# Side-chain swaps in a nanobody against a bacterial toxin

The target is a bacterial toxin, or possibly one domain of it: MDIIWDKNKNDLLKLSRNISFEEISEKIVNKEYIDIIENPIREDQLYFIMSINNYIWILLFIIDEKLNIVLKTAFPSRKFNMKYGGRK

The starting nanobody, numbered sequentially along its chain: QVQLVESGGALVQPGGSLRLSCAASGFTYPIITMRWYRQAPGKEREWVAAILLVFGHPTYEDSVKGRFTISRDDARNTVYLQMNSLKPEDTAVYYCAAQDSSRPYYSRDETGYLHWGQGTQVTVSS

Predicted complex (target, then binder):
């Protein structure tokens, strides 16, 4: 099982949001996430809920045919920060 | 070929407990998720709980959270649903469903994307 991503998307995230899939993948491996949920509108998408720099981020991913974790995007979420922002 | 077999459904009194099992066999590709759904008479089938096997991560529908626990046998393709503090509104046929890795995308509830068991009846009544 591998954690993989699109290089161009990762480069964009580094420039636009100061976050990298390398950093995120390390948190996943070390189980540094609060929750995993299914998108109720798009059941084909999964979210990691994680705290990065004292704010709640959503990491959108899928699982492919070979059981790779395919990271798609990451964004800070005001909605989820209100729900999870006081959690350990 | 692919089979999901539920067992453990029974008649129980309110406040009682019950443990359902779902045994998977015949899968050529690894199973990604196993899920429990339920359908009460005259109602649409609804999601109850799921476990994302890659992470061992359980999720629950709000009305069962804290009362139901989904778990797995690490050595086998078997999942359990421990149901505690049962209420009459939990009465339903409970279905096990699975997605294997031959389908890398989740999609909205189409029977062609999930493998389904036959169901097991749970009745909660005085």
């Amino acid at each position: 099982m591998d954690i993989i991503w699109d290089k161009n998307k990762n480069d964009l995230l580094k420039l636009s949001r100061n976050i990298s899939f390398e950093e995120i993948s390390e948190k996943i491996v070390n189980k540094e996430y609060i929750d995993i949920i299914e998108n109720p509108i798009r059941e084909d998408q999964l979210y990691f809920i994680m705290s990065i720099n004292n704010y709640i981020w959503i990491l959108l991913f899928i699982i492919d045919e070979k059981l790779n974790i395919v990271l798609k995007t990451a964004f800070p979420s005001r909605k989820f920060n209100m729900k999870y922002g006081g959690r350990k | 070929q692919v089979q999901l077999v539920e067992s453990g459904g029974a008649l129980v009194q309110p406040g009682g407990s019950l443990r359902l099992s779902c045994a998977a066999s015949g899968f050529t590709y690894p199973i990604i998720t196993m899920r429990w759904y339920r359908q009460a008479p005259g109602k649409e089938r609804e999601w109850v709980a799921a476990i994302l096997l890659v992470f061992g991560h359980p999720t629950y529908e709000d009305s069962v959270k804290g009362r139901f626990t989904i778990s797995r046998d690490d050595a086998r393709n078997t999942v359990y649903l421990q149901m505690n503090s049962l209420k009459p509104e939990d009465t339903a046929v409970y279905y096990c469903a699975a997605q294997d890795s031959s389908r890398p995308y989740y999609s909205r509830d189409e029977t062609g994307y999930l493998h389904w068991g036959q169901g097991t009846q749970v009745t909660v009544s005085s």

All structures and binding effects described here are computed predictions, not measurements.

1. S102N changes a CDR3 serine that grazes target E65. Engineered into the parent sequence (the best design so far, here the starting nanobody), the swap is predicted to loosen binding and is dropped. The model finds no reliable pose, so the cause is unclear.

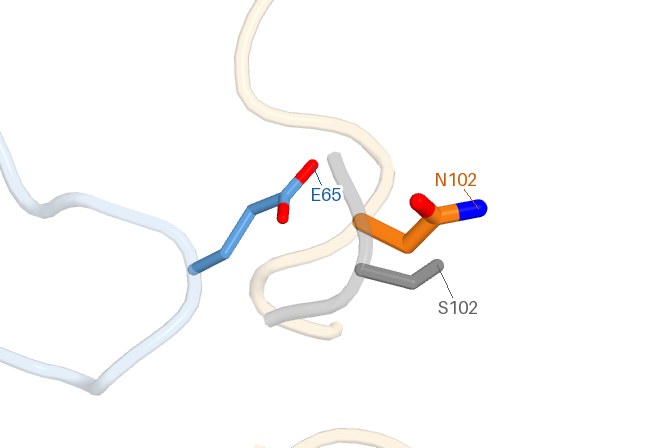
S102N near target E65, with the old side chain in gray, the new one in orange and the target in blue. Throughout, dashed lines are the polar contacts of just the one model drawn; the text counts only contacts that most of the models share.

2. F55L replaces a CDR2 phenylalanine resting against target I36, F48, F61 and I69. The variant is predicted to bind better and becomes the parent sequence. L55 meets target M1, F48 and I69, and its backbone hydrogen-bonds to K31. A smaller, more flexible hydrophobic side chain may settle more easily into this nonpolar patch.

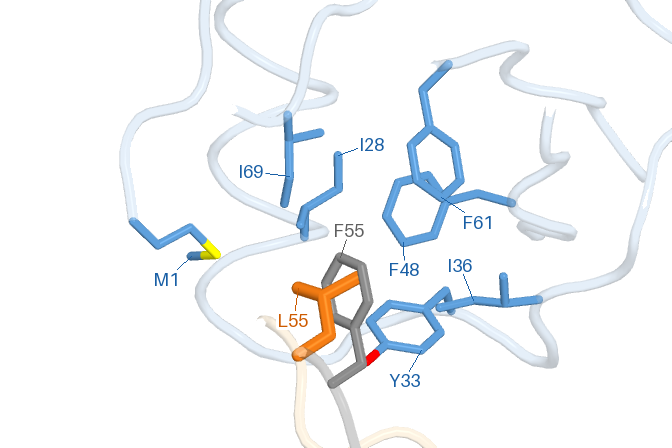
F55L with target M1, I28, Y33, I36, F48, F61 and I69.

3. S101L alters a CDR3 serine that lies against target E65 and hydrogen-bonds to its backbone. Given this swap, the binder is expected to bind far worse, so serine stays. No dependable pose emerges, but leucine lacks the hydroxyl for such a bond and may also be too large.

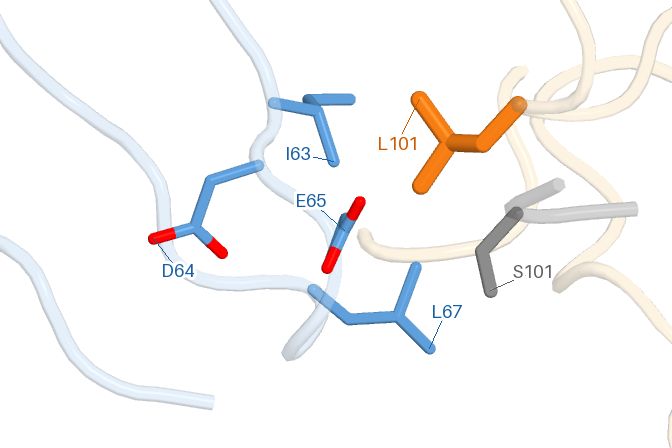
S101L with target I63, D64, E65 and L67.

4. L55W/H57I/R108Y spans two loops. In CDR2, L55 touches target M1, F48 and I69, and H57 hydrogen-bonds to target D35 and the I36 backbone. In CDR3, the R108 backbone bonds to target E38. Predicted affinity is far lower, and the variant is discarded. Crowding or lost hydrogen bonds could be responsible, but there is no trustworthy pose and no swap can be singled out.

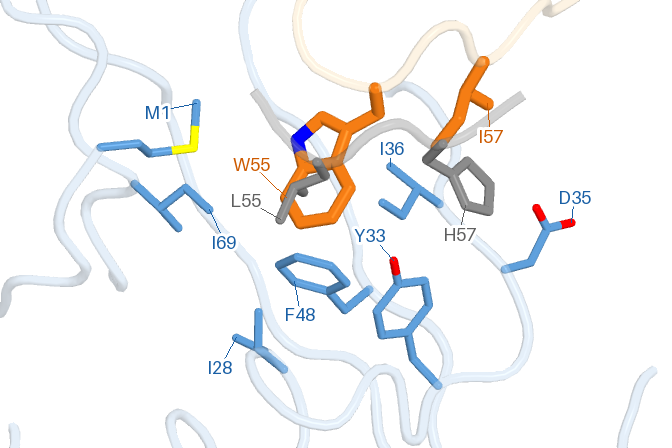
L55W/H57I with target M1, I28, Y33, D35, I36, F48 and I69.

5. Y105S removes a CDR3 ring that leans on target D44. Built into the parent sequence, it tightens predicted binding and is kept. S105 contacts target E43 instead, while binder R108 loses its backbone bond to target E38. A small polar residue plausibly suits this acidic loop better than an aromatic one.

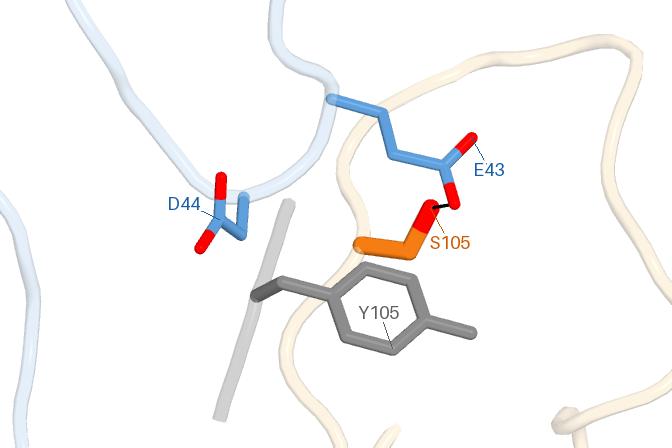
Y105S with target E43 and D44.

6. P104R replaces a CDR3 proline that skims target E43 and D44. The variant binds worse in the model and is set aside. Arginine only brushes those acids and target I63, forming no salt bridge, and binder S105 loses contact with target E43. Proline's rigidity may be worth more here than a complementary charge.

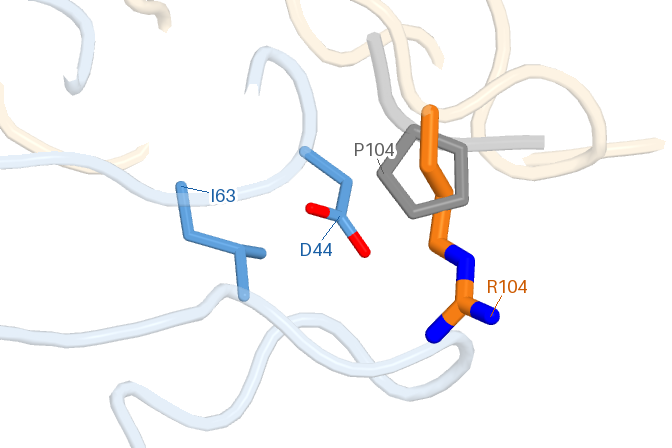
P104R with target D44 and I63.

7. V54I/S102T/Y106L changes CDR2's V54, which touches target M1 and I63, and two CDR3 residues: S102, near target E65, and Y106, against target D44 and L46. With these swaps the binder is expected to bind worse, so none is kept. I54 meets target I63, L67 and I69, and T102 has no lasting partner. L106 retains target L46 but loses D44 and a backbone bond to E43. That loss may matter, though the effects cannot be separated.

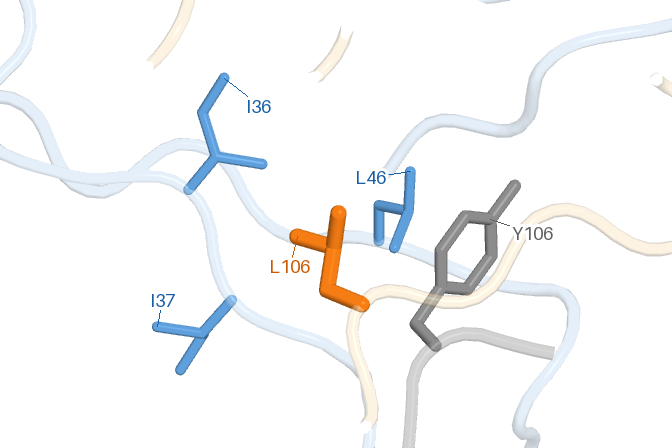
Y106L, with the old binder laid onto the new pose, beside target I36, I37 and L46.

8. H57R replaces the CDR2 histidine that hydrogen-bonds to target D35 and rests on I36. Predicted affinity falls far below that of the parent sequence, which keeps histidine. Yet arginine forms a salt bridge with target D35, bonds to the I34 backbone and still touches I36. These contacts do not explain the drop, though the compact ring may simply fit this strand better.

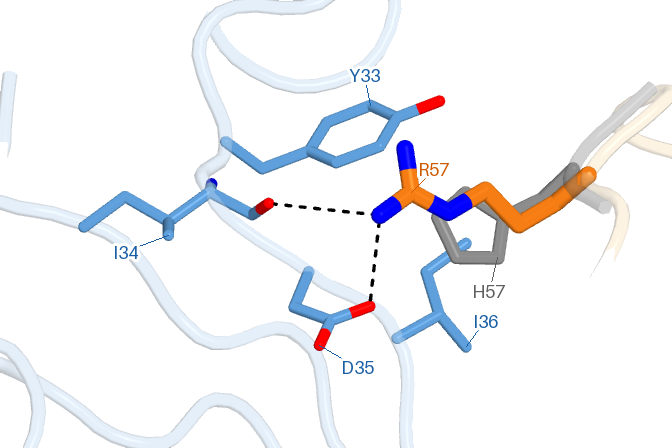
H57R with target Y33, I34, D35 and I36.

9. L52M alters a CDR2 leucine nestled among target I36, L46 and I63. Introduced into the parent sequence, it greatly weakens predicted binding and is rejected. Methionine keeps target L46 and I63 but loses I36, and binder L55 parts from target M1. Leucine's branched shape probably matters as well as its hydrophobicity.

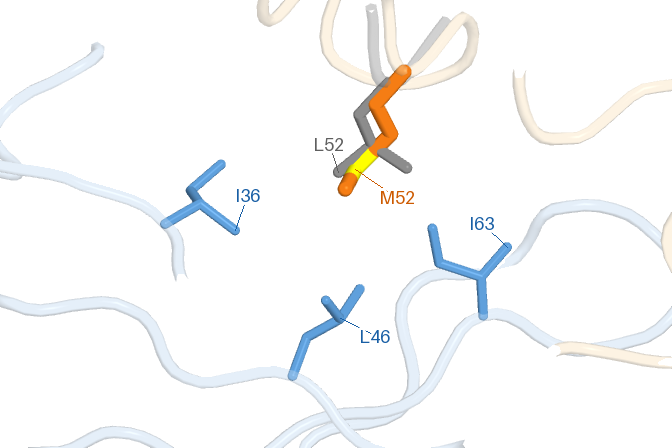
L52M with target I36, L46 and I63.

10. Y106W enlarges the CDR3 tyrosine that covers target D44 and L46 and shares a backbone hydrogen bond with E43. The variant is predicted to bind worse, so tyrosine remains. Tryptophan keeps those contacts and spreads onto target E43, Q45 and I63, but binder L52 and V54 lose target L46 and I63, respectively. The larger ring seems to gain ground at CDR2's expense.

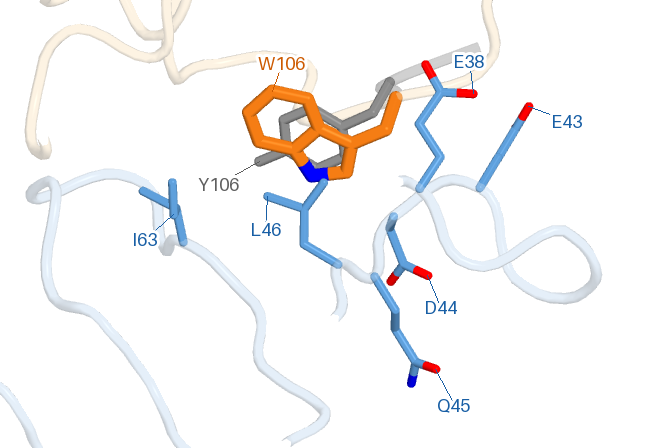
Y106W with target E38, E43, D44, Q45, L46 and I63.

11. P30K/L52M/S105I changes one residue in each CDR. P30 touches target L67, L52 touches target I36, L46 and I63, and S105 touches target E43. Given all three swaps, the binder is expected to bind far worse, and the parent sequence stands. The complex cannot be modelled with confidence. L52M was costly alone and may contribute, while the other two effects are unknown.

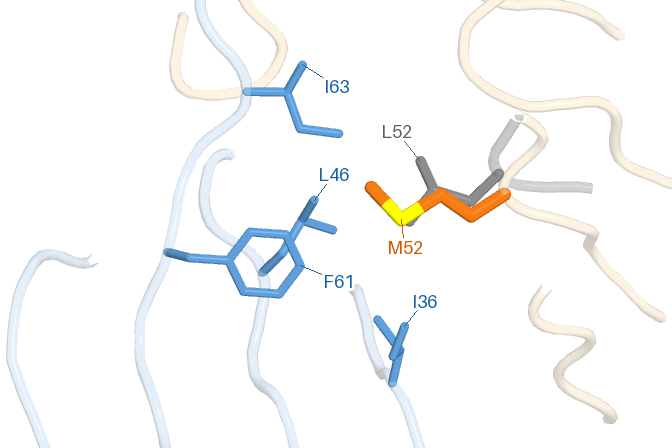
L52M with target I36, L46, F61 and I63.

12. S102K puts a positive charge where the CDR3 serine lightly touches target E65. Predicted affinity is similar, and the swap is not carried forward. Lysine forms a salt bridge with target E65, while binder S107 takes over from S105 against target E43. The charge pair may only repay the cost of shedding water and immobilizing a long side chain.

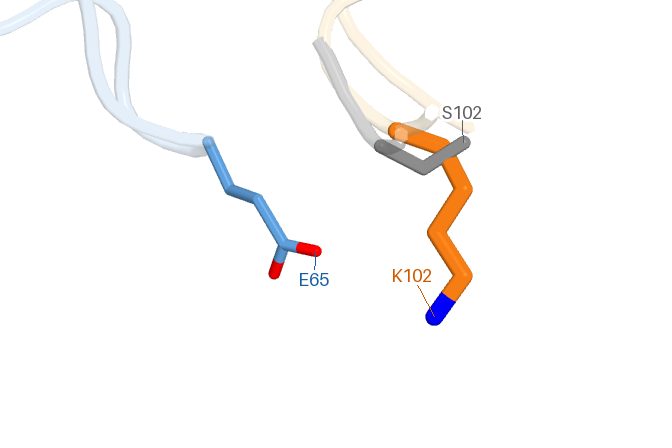
S102K with target E65.

13. P104T exchanges the CDR3 proline at the fringe of target E43 and D44. Placed in the parent sequence, it sharply loosens predicted binding and is dropped. Threonine makes the same faint contacts, but binder L55 loses target M1, I36 and F61. Together with P104R, this suggests that proline holds a loop shape on which other contacts depend.

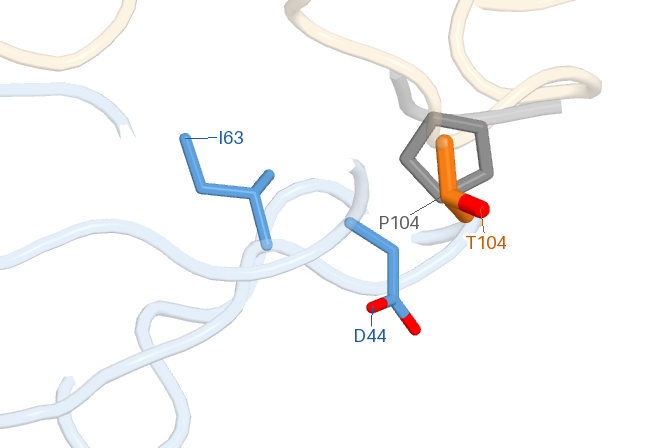
P104T with target D44 and I63.

14. V54F puts a ring in place of the CDR2 valine that contacts target M1 and I63. The variant is computed to bind far worse, so valine is retained. No convincing pose is found, but phenylalanine may be too bulky for the space.

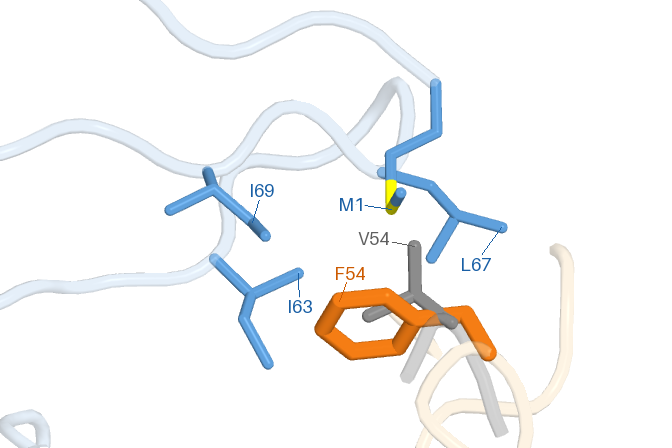
V54F with target M1, I63, L67 and I69.

15. L52W enlarges the CDR2 leucine lying against target I36, L46 and I63. With tryptophan here, the binder is expected to bind far worse, and leucine stays. W52 touches the same three residues, but binder V54 loses target I63 and binder L55 loses target F61, while other contacts appear. The added bulk probably shifts the loop out of its preferred seat.

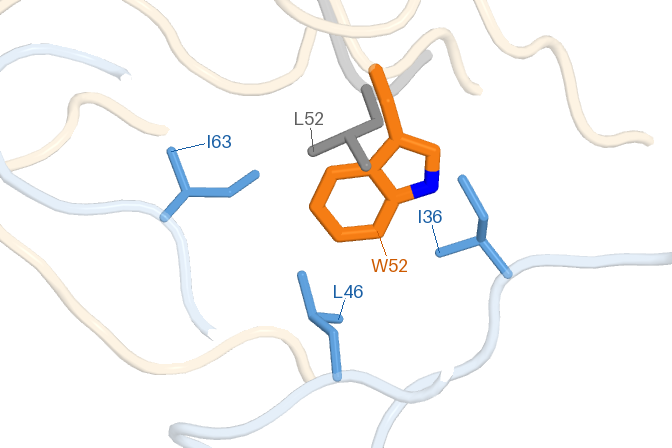
L52W with target I36, L46 and I63.

16. G56D adds an acidic side chain at a CDR2 glycine with no persistent target contact. Predicted affinity is higher, and the variant becomes the parent sequence. Aspartate has no steady partner either, so contacts do not account for the gain. An effect on loop conformation is one possibility.

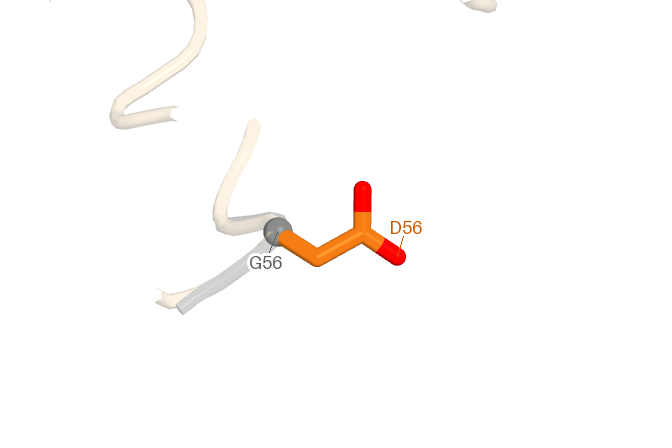
G56D, with no target residue close enough to be drawn.

17. I32L/S107H/E110N changes CDR1's I32, which rests on target I63, and two CDR3 residues: S107, which grazes target E43, and E110, which has no stable contact. Engineered into the parent sequence, the swaps tighten predicted binding, and all are kept. L32 still meets target I63. H107 hydrogen-bonds to target E38 and lies against P40 and E43, while N110 hydrogen-bonds to target E43. New hydrogen bonds and less negative charge near an acidic surface are plausible reasons, but no single swap can take the credit.

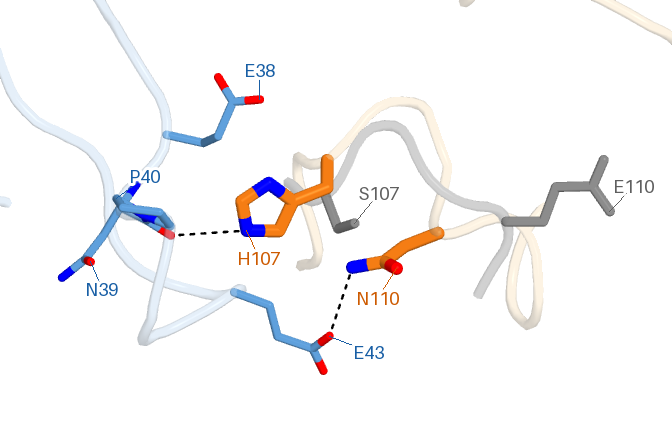
S107H/E110N with target E38, N39, P40 and E43.

18. S102Y places an aromatic ring where the CDR3 serine just reaches target E65. The variant is predicted to bind worse and is not adopted. Tyrosine lies against target E65 and binder H57 regains packing with target D35, but binder P104 loses target D44. Accommodating the ring may pull CDR3 out of position.

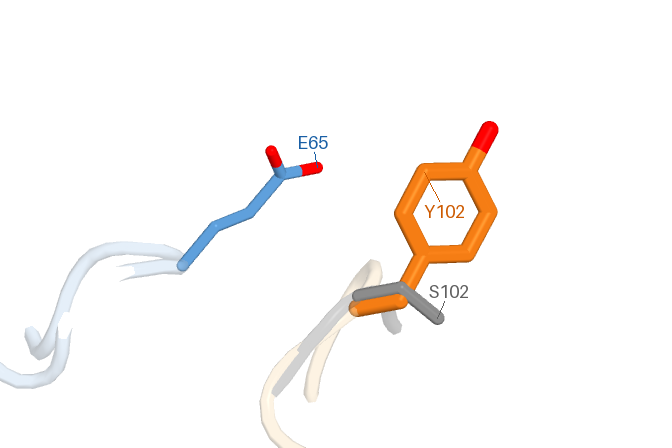
S102Y with target E65.

The best design overall is variant 17, which carries I32L/F55L/G56D/Y105S/S107H/E110N and is predicted to bind far better than the start, with a confidently modelled interface.

Its sequence is: QVQLVESGGALVQPGGSLRLSCAASGFTYPILTMRWYRQAPGKEREWVAAILLVLDHPTYEDSVKGRFTISRDDARNTVYLQMNSLKPEDTAVYYCAAQDSSRPSYHRDNTGYLHWGQGTQVTVSS

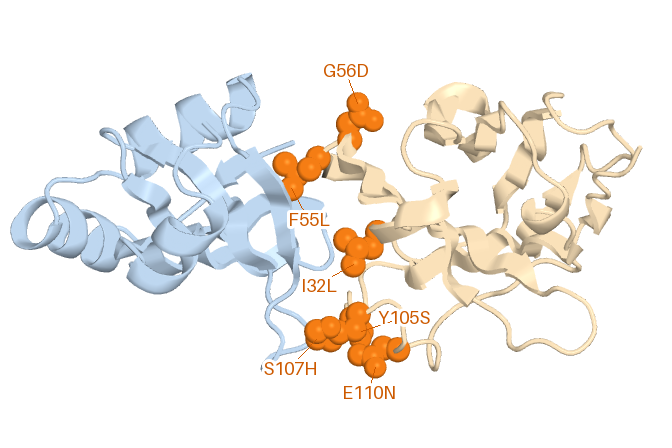
The final complex, with the target in pale blue, the binder in pale orange and side chains that differ from the start as orange spheres.

Against the target's hydrophobic patch of M1, I36, F48, F61, I63, L67 and I69, the predictions favor compact, branched side chains in the binder's CDR2: L52, V54 and L55. Aromatic rings fare worse at all three positions, as does methionine at 52. Binder P30 and L32 extend the cover over target L67 and I63.

Toward the target's acids, the predictions favor small or medium-sized hydrogen-bond donors. Binder H57 pairs with target D35, binder S101 with the backbone of target E65, binder H107 with target E38, and binder S105 and N110 with target E43, although H107 and N110 are assessed only together with L32. The models also prefer binder Y106 over target D44 and L46, along with binder P104 and D56, which may act through loop shape.

The predictions argue against adding bulk merely to touch more of the target, or positive charge merely because an acid is near. In the binder, arginine at 57 or 104 lowers predicted affinity, and at 102 even a salt-bridging lysine does no better than serine.